Nanobody swaps against Granulosicoccus phosphoglycolate phosphatase

A glutamine on a helix of Granulosicoccus phosphoglycolate phosphatase anchors this site, surrounded by aromatic side chains from a 120-residue nanobody. All structures and binding outcomes here come from prediction, not measurement.

Target: MELVAIDLDGTLVDSVKDLHQAVNTMQAALSRHISDEDDVRHWVGNGIERLVHRALTGDMLQNADAVLFEHAMVIFRQAYANVNGHYSSLYPGVRQGLEWMASLGVPMVMVTNKASAFSRPLLKHLAIDKYFAHQIGGDDVTAKKPSAEPLLLAASLCSATPQRSLLIGDSIADFQAARAAGFACIGVSYGYNHGRAVRSLDSNLAPDAVIDSFLELPAQFARLQRGWV

Starting nanobody: EVQLVESGGGLVQAGGSLRLSCAASGFPLSSSDSYWYRQAPGKEREWVAAISPNGKTFYADSVKGRFTISRDNSKNTVYLQMNSLKPEDTAVYYCNVELVRGGRVIGDYWGQGTQVTVSS

This is the structural model for those sequences.
């Protein structure tokens, strides 16, 4: 194992409550109806611009009116900056899994579609920033996940071979990025995958394995390393 | 108020066995993740065993096959059965519980620790 790349929202951190509050601060400021937390949970995963479009249109794919969107983004960024970290917490077992991986001496890189202005304070607030040799936010790359670019950047920074590297993530964007980069991929069952259970994904979209807790990582690492011999 | 009290530590010869107990009050262990950690002199604290709310168990490689974690929900107590003890197992053993609500950790609690010493 030469590198572990790890997603943030829905993998390490349950961040939807902060995002929900920021979305509804934005909606209220625009004199719009508030969004349900379950809707925001459905929308999360493709960056804050895509989240705001989804909140304004109620549609996963539509873009909002450009003037409205630009205004909404100013409000959202301020609202999210104010609340980021307040209602976020680690998923069960994540701290122990990070401690275990750190004991192996394998470099870990956080790779997120979230902008670095929000991801860096969140990691520091939760006291897990110390585990990561590098942090790659959505604004550190030309193309975000599902592009291979963020993972290939992580591998380059760590002098790691993609074929001996692992991505841990929660969504199809993660699994597609790993496949495109030649990384092994573990999916978590508990995160944000736009309402689709990770275990039910077709084989061309699925990760190599699915875990319910980071406490399962020692067994998965042993399995992966036996396959690499 | 949340409290965790460890017991069952002591001095034992290499190859021997001990059973540690962690009695919890103020919340049900049946809805929490429970861990046994240890800290040897001059080392960082490390987890060695875990049990989830649904009873699934996990072990560090250094103790796998020798240690068994279990939980008795009626006594609100988590146990660590330690067999085939080695001098390397000498440490202060801590009970740790992560309180979970809605699938997320909302509290992190530690006991005061119990000393385990394994003589060669």
């Amino acid at each position: 194992m030469e590198l572990v790349a790890i997603d943030l929202d829905g993998t390490l951190v349950d961040s939807v409550k902060d995002l929900h509050q920021a979305v509804n601060t934005m909606q209220a400021a625009l004199s719009r109806h508030i969004s349900d937390e379950d809707d925001v949970r459905h929308w999360v995963g493709n960056g804050i611009e895509r989240l705001v479009h989804r909140a304004l249109t109620g549609d996963m794919l539509q873009n909002a009116d450009a003037v409205l969107f630009e205004h909404a983004m100013v409000i959202f960024r301020q609202a999210y900056a104010n609340v980021n970290g307040h209602y976020s917490s680690l998923y069960p077992g994540v701290r122990q899994g990070l401690e275990w991986m750190a004991s192996l001496g394998v470099p870990m890189v956080m790779v997120t579609n979230k902008a670095s202005a929000f991801s860096r304070p969140l990691l520091k607030h939760l006291a897990i920033d110390k585990y990561f040799a590098h942090q790659i936010g959505g604004d550190d790359v030309t193309a975000k996940k599902p592009s291979a670019e963020p993972l290939l950047l992580a591998a380059s920074l760590c002098s790691a071979t993609p074929q001996r590297s692992l991505l841990i993530g929660d969504s199809i964007a993660d699994f597609q990025a790993a496949r495109a980069a030649g990384f092994a991929c573990i999916g978590v069952s508990y995160g944000y995958n736009h309402g689709r259970a990770v275990r039910s994904l077709d084989s061309n979209l699925a990760p190599d394995a699915v875990i319910d807790s980071f406490l399962e990582l020692p067994a998965q690492f042993a399995r992966l390393q036996r396959g690499w011999v | 108020e949340v409290q965790l009290v460890e017991s069952g530590g002591g001095l034992v010869q290499a190859g021997g066995s001990l059973r540690l107990s962690c009695a919890a009050s103020g919340f049900p262990l049946s809805s929490s993740d429970s861990y046994w950690y240890r800290q040897a002199p001059g080392k960082e604290r490390e987890w060695v065993a875990a049990i989830s709310p649904n009873g699934k168990t996990f072990y560090a490689d250094s103790v796998k096959g020798r240690f068994t974690i279990s939980r008795d929900n009626s006594k609100n107590t988590v146990y660590l059965q330690m067999n085939s003890l080695k001098p390397e197992d000498t440490a202060v053993y801590y009970c740790n519980v992560e309180l979970v609500r809605g699938g997320r950790v909302i509290g992190d609690y530690w006991g005061q620790g119990t000393q385990v010493t394994v003589s060669s």

Numbering runs sequentially along each chain, without an antibody scheme. The glutamine, target Gln96, hydrogen-bonds with binder Tyr35, Tyr37 and Glu98, and through its backbone with Trp47. The binder's CDR2 meets target Leu215 and Glu216, while CDR3 lies along the loops bearing target Asp14, Ser89 and Pro92. Each design is made from the best so far, called the parent.

The first design combines Tyr35Asp in CDR1 with Glu98Gly in CDR3, and its affinity is estimated to be far lower than the parent's. Both original residues hydrogen-bond to target Gln96, and the tyrosine also rests against Leu215. The variant has no reliable placement, probably because the glutamine loses two partners at once.

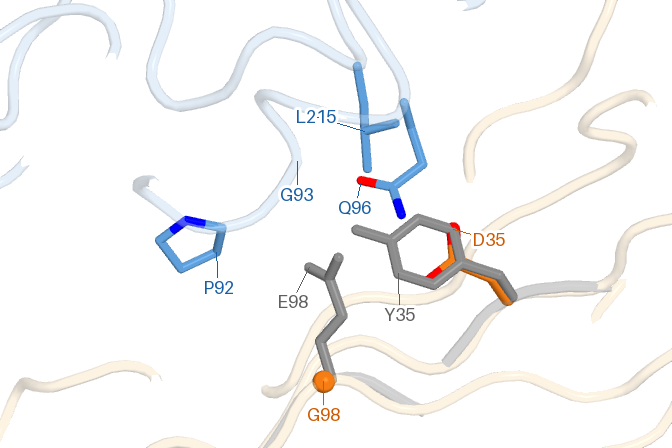
Tyr35Asp and Glu98Gly on the parent's pose near target Gln96 and Leu215, with old side chains gray, new ones orange and target residues blue. Throughout, dashed lines are the polar contacts of just the one model drawn; the text goes by what most predictions agree on, which may be fewer bonds.

Binding by the Asp108Glu variant is predicted to resemble the parent's. Neither acid makes a lasting target contact from this CDR3 position, and the swap is not kept.

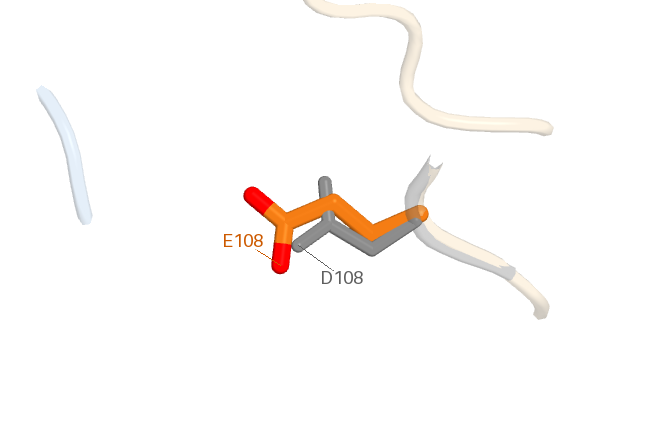
Asp108Glu, with no target residue near enough to draw.

Tyr35Trp appears to impair modelled binding severely. Tyrosine offers a hydroxyl to target Gln96 and a ring to Leu215, whereas the tryptophan variant finds no settled position. The larger ring, lacking that hydroxyl, presumably fits poorly.

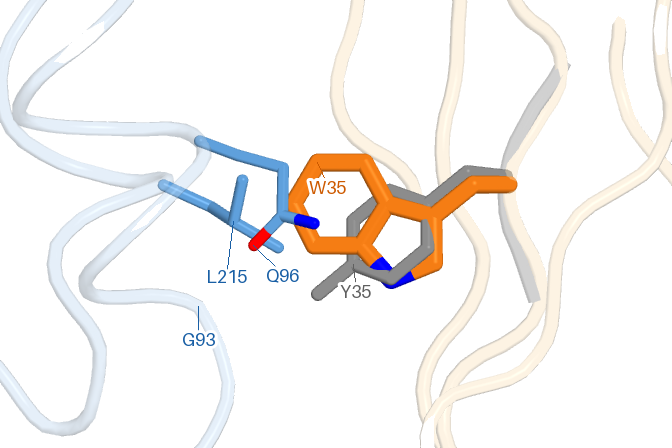
Tyr35Trp on the parent's pose near target Gln96 and Leu215.

With Lys56Asp and Phe58Tyr in CDR2, the target is expected to be engaged far worse than by the parent. Lys56 forms a salt bridge with target Glu216, and Phe58 lies against Leu215 and Glu216. No convincing complex emerges. Repulsion between the acids is plausible, but the added hydroxyl may also contribute.

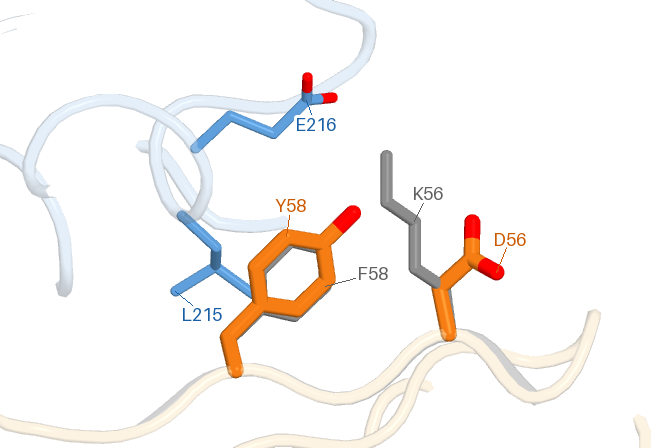
Lys56Asp and Phe58Tyr on the parent's pose beside target Leu215 and Glu216.

For Lys56Ser alone, estimated affinity is far below the parent's. Serine is short and neutral, so it cannot replace the salt bridge to target Glu216, and the binder's placement becomes uncertain. This parent seems to depend on the lysine.

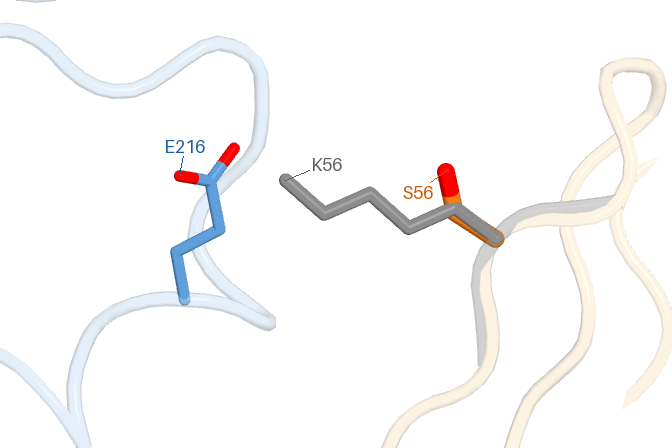
Lys56Ser on the parent's pose beside target Glu216.

Predicted binding by the Phe58Glu variant trails the parent's by a wide margin. The ring that covers target Leu215 and Glu216 is gone, and no clear arrangement results. An acid likely suits neither the nonpolar leucine nor the negative glutamate.

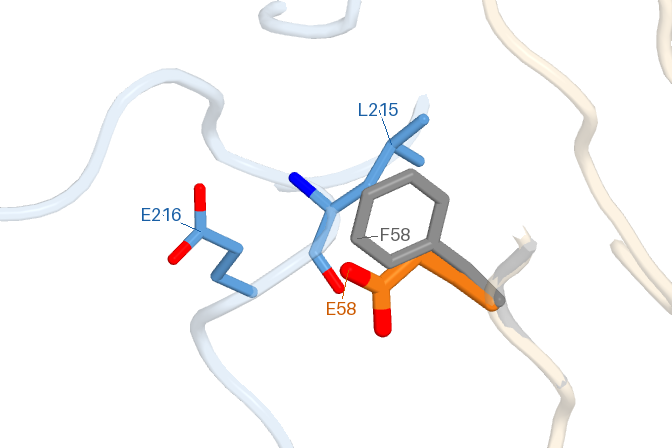
Phe58Glu on the parent's pose beside target Leu215 and Glu216.

Gly103Ala in CDR3 appears to weaken computed binding greatly. Glycine only grazes target Tyr91 and Pro92, yet the alanine variant cannot be placed with confidence. The contacts do not explain this, though a change in loop shape might.

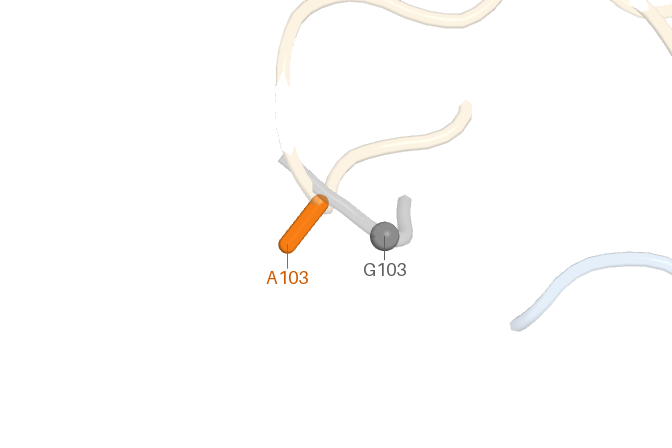
Gly103Ala on the parent's pose, with no target residue near enough to draw.

With Pro53Leu in CDR2 and Gly103Asn in place, the target is predicted to be engaged far better than by the parent. Position 53 has no steady contact before or after, and Asn103 merely adds target Tyr190 to glycine's light contacts. Binder Arg104 no longer sits close to the like charge of target Lys17, but the Lys56 salt bridge also drops out. The loops may settle more favorably, though neither swap can be credited alone. This design becomes the parent.

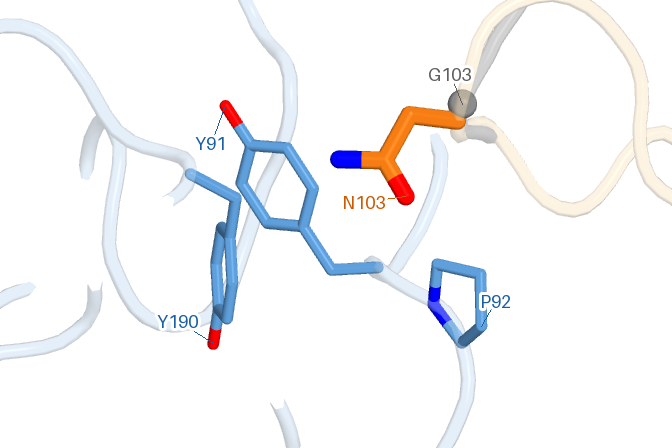
Gly103Asn near target Tyr91, Pro92 and Tyr190.

The Val100Ile variant's affinity is estimated to be higher than the parent's. Both CDR3 side chains press against target Pro92, and binder Arg104 gains a hydrogen bond to the backbone of target Asp14. The extra carbon may subtly adjust the loop's seating. Ile100 is carried forward.

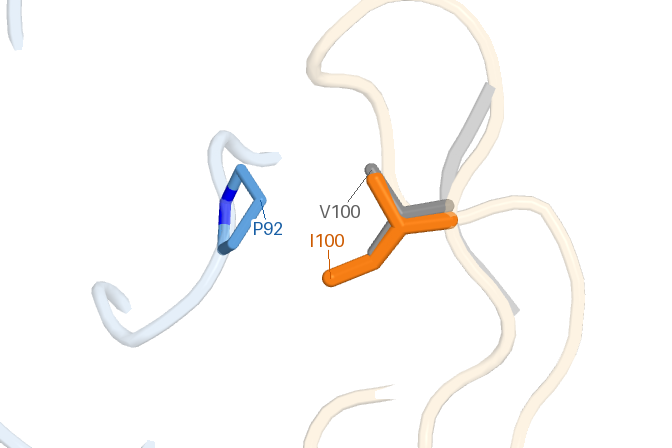
Val100Ile beside target Pro92.

Modelled binding by the Asn103Lys variant falls short of the parent's. Where asparagine brushes the surface, lysine hydrogen-bonds to the backbone of target Tyr190, while binder Val105 loses its backbone hydrogen bond with target Leu90. The new bond may come at a cost to the loop's overall fit. Asn103 stays.

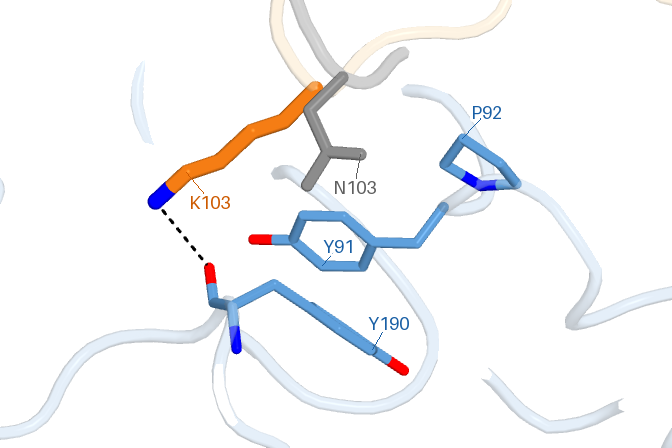
Asn103Lys near target Tyr91, Pro92 and Tyr190.

Ser52Glu in CDR2, together with Asp108Glu, appears to improve predicted binding. Serine has no stable contact, but Glu52 hydrogen-bonds to target Ser213 and leans on Leu215. Asp108, which in this parent forms a salt bridge with target Arg95, gives way to a glutamate that hardly reaches it, and the Val105 backbone bond is lost. The added reach at 52 is a plausible source of the gain, although it is not tested alone. Both swaps are kept.

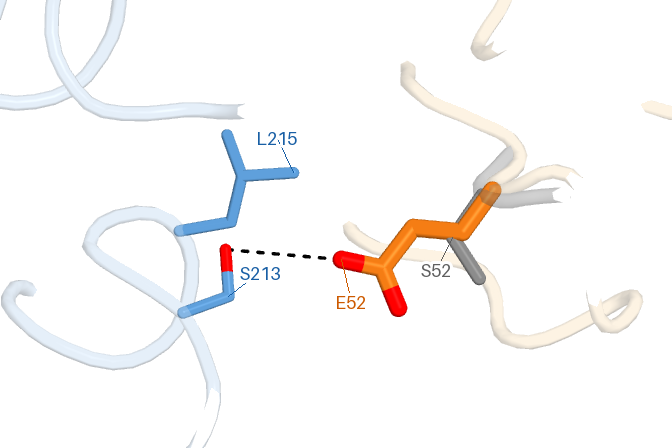
Ser52Glu beside target Ser213 and Leu215.

With Glu52Lys and Glu108Asp in place, computed engagement is much worse than the parent's. Lys52 lies against target Ser213 and Leu215 without the hydrogen bond, and either acid at 108 only skims Arg95. Binder Ala50 gains contact with Leu215, but the Lys56 salt bridge to target Glu216, present again in the parent, breaks. A second positive charge near Lys56 may unsettle CDR2.

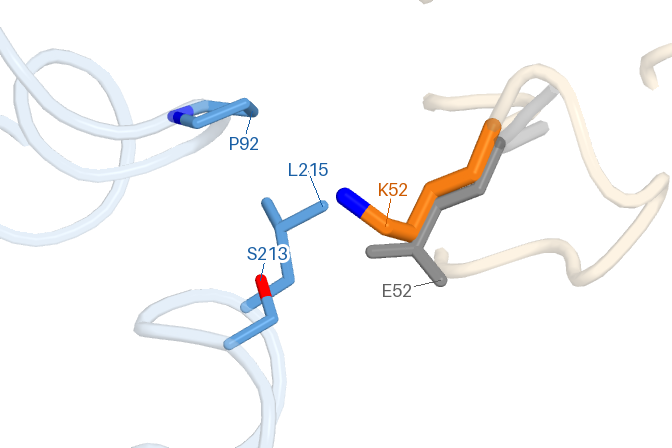
Glu52Lys near target Pro92, Ser213 and Leu215.

The Ile100Val reversion has an estimated affinity close to the parent's. Contact with target Pro92 persists, and binder Val105 regains its backbone bond with target Leu90. Either branched side chain seems adequate in this background, and the parent keeps Ile100.

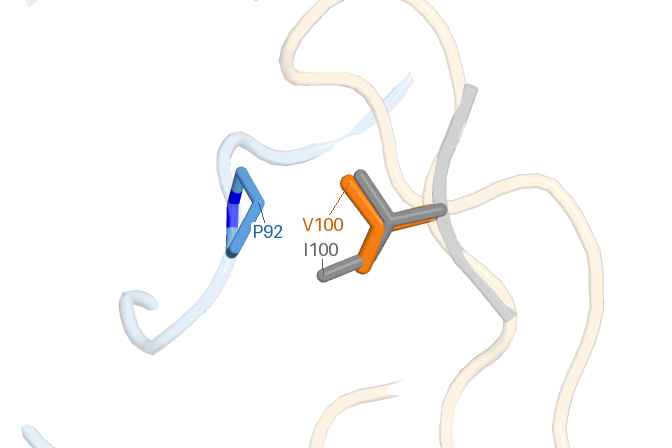
Ile100Val beside target Pro92.

Binding by the design with Glu98Val and Arg104Asn is predicted to lag far behind the parent's. Valine cannot reproduce the hydrogen bond to target Gln96. Asparagine lacks the length and charge of Arg104, which forms a salt bridge with target Asp14 and hydrogen-bonds to Ser89 and the backbones of Asp14 and Tyr87. Either loss could explain why no dependable complex forms.

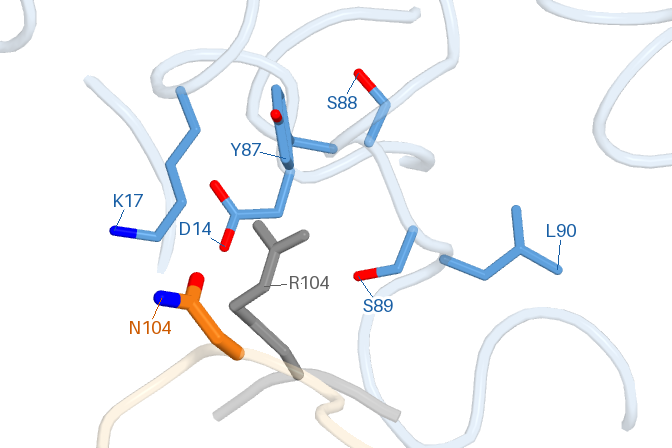
Arg104Asn near target Asp14, Lys17, Tyr87 and Ser89.

Asp33Asn in CDR1, paired with Phe58Lys, appears to reduce modelled binding sharply. Asp33 makes only glancing contact with target Pro92, while Phe58 covers Leu215 and Glu216. The variant's position is unresolved. Losing the ring is the likelier cause, given Phe58Glu, but these swaps are not separated.

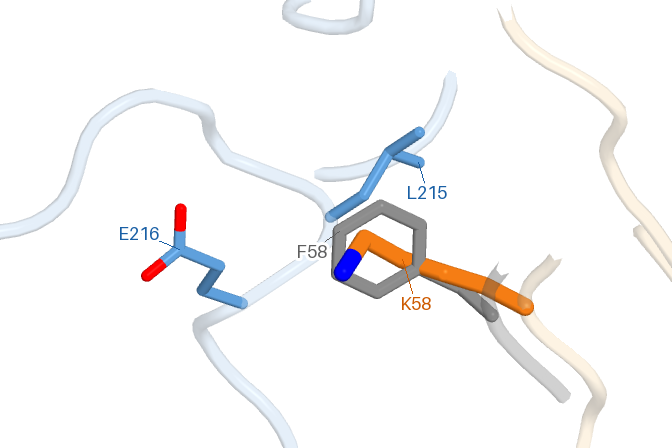
Phe58Lys beside target Leu215 and Glu216.

With Glu98Leu and Glu108Asp, the target is expected to be engaged far less well than by the parent. The binder adopts a different pose, with Leu98 against target Pro121 and Asp108 just reaching Lys124. Leucine cannot supply the hydrogen bond to Gln96, which may help hold the original orientation.

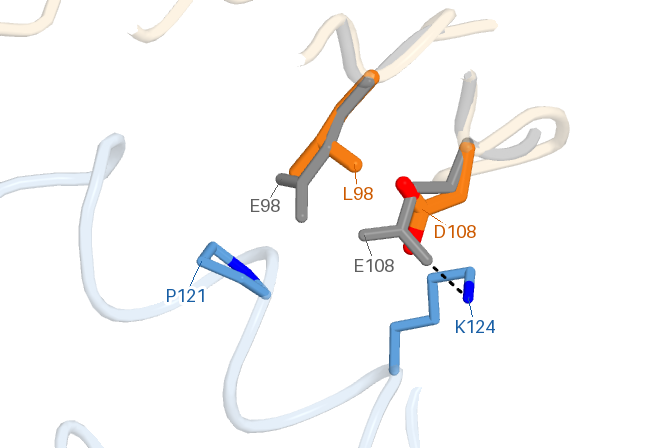
Glu98Leu and Glu108Asp near target Pro121 and Lys124, with the parent laid onto the new pose.

For Lys56Asp with Asn103Phe, affinity is estimated to be much lower than the parent's. An acid replaces the salt-bridge partner of target Glu216, and a bulky ring replaces a side chain that lightly meets Tyr91, Pro92 and Tyr190. No trustworthy placement is found, and either swap could be responsible.

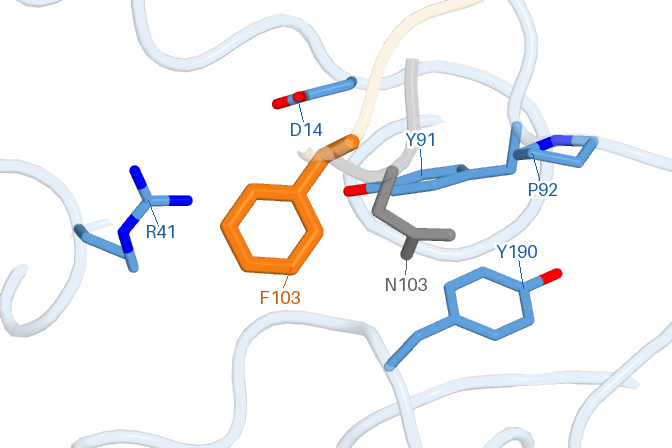
Asn103Phe on the parent's pose near target Tyr91, Pro92 and Tyr190.

The best design overall carries Ser52Glu, Pro53Leu, Val100Ile, Gly103Asn and Asp108Glu. Its interface is modelled with confidence, and it is predicted to bind far better than the starting nanobody.

Final nanobody: EVQLVESGGGLVQAGGSLRLSCAASGFPLSSSDSYWYRQAPGKEREWVAAIELNGKTFYADSVKGRFTISRDNSKNTVYLQMNSLKPEDTAVYYCNVELIRGNRVIGEYWGQGTQVTVSS

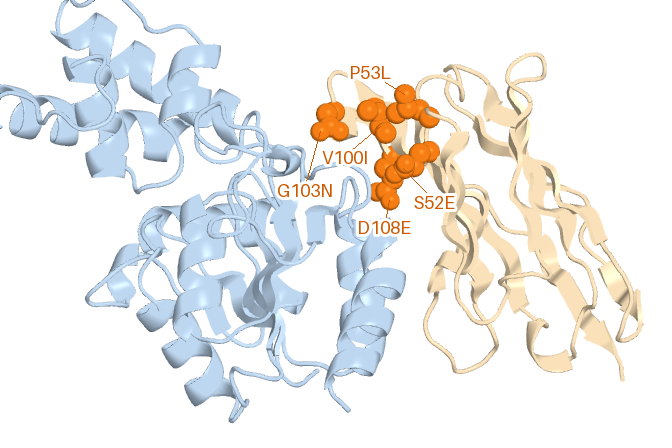
The final complex, with the target pale blue, the binder pale orange and side chains that differ from the start as orange spheres.

The predictions favor a binder that surrounds target Gln96 with hydrogen-bonding partners: Tyr35, Glu98, and the framework residues Tyr37 and Trp47. In CDR2 they favor phenylalanine at 58 over target Leu215, lysine at 56 near Glu216, and glutamate at 52 reaching Ser213, introduced alongside Glu108. In CDR3 they favor a branched nonpolar residue at 100 and the existing Val105 against target Pro92, with a long, positive Arg104 reaching Asp14. Binder Leu53 and Asn103 are favored as a pair despite little direct contact. The swaps to avoid are tryptophan at 35, serine at 56, glutamate at 58, and alanine or lysine at 103. On the weaker evidence of paired swaps, the predictions also disfavor an acid at 35 or 56, lysine at 52 or 58, phenylalanine at 103, and the loss of Glu98 or Arg104.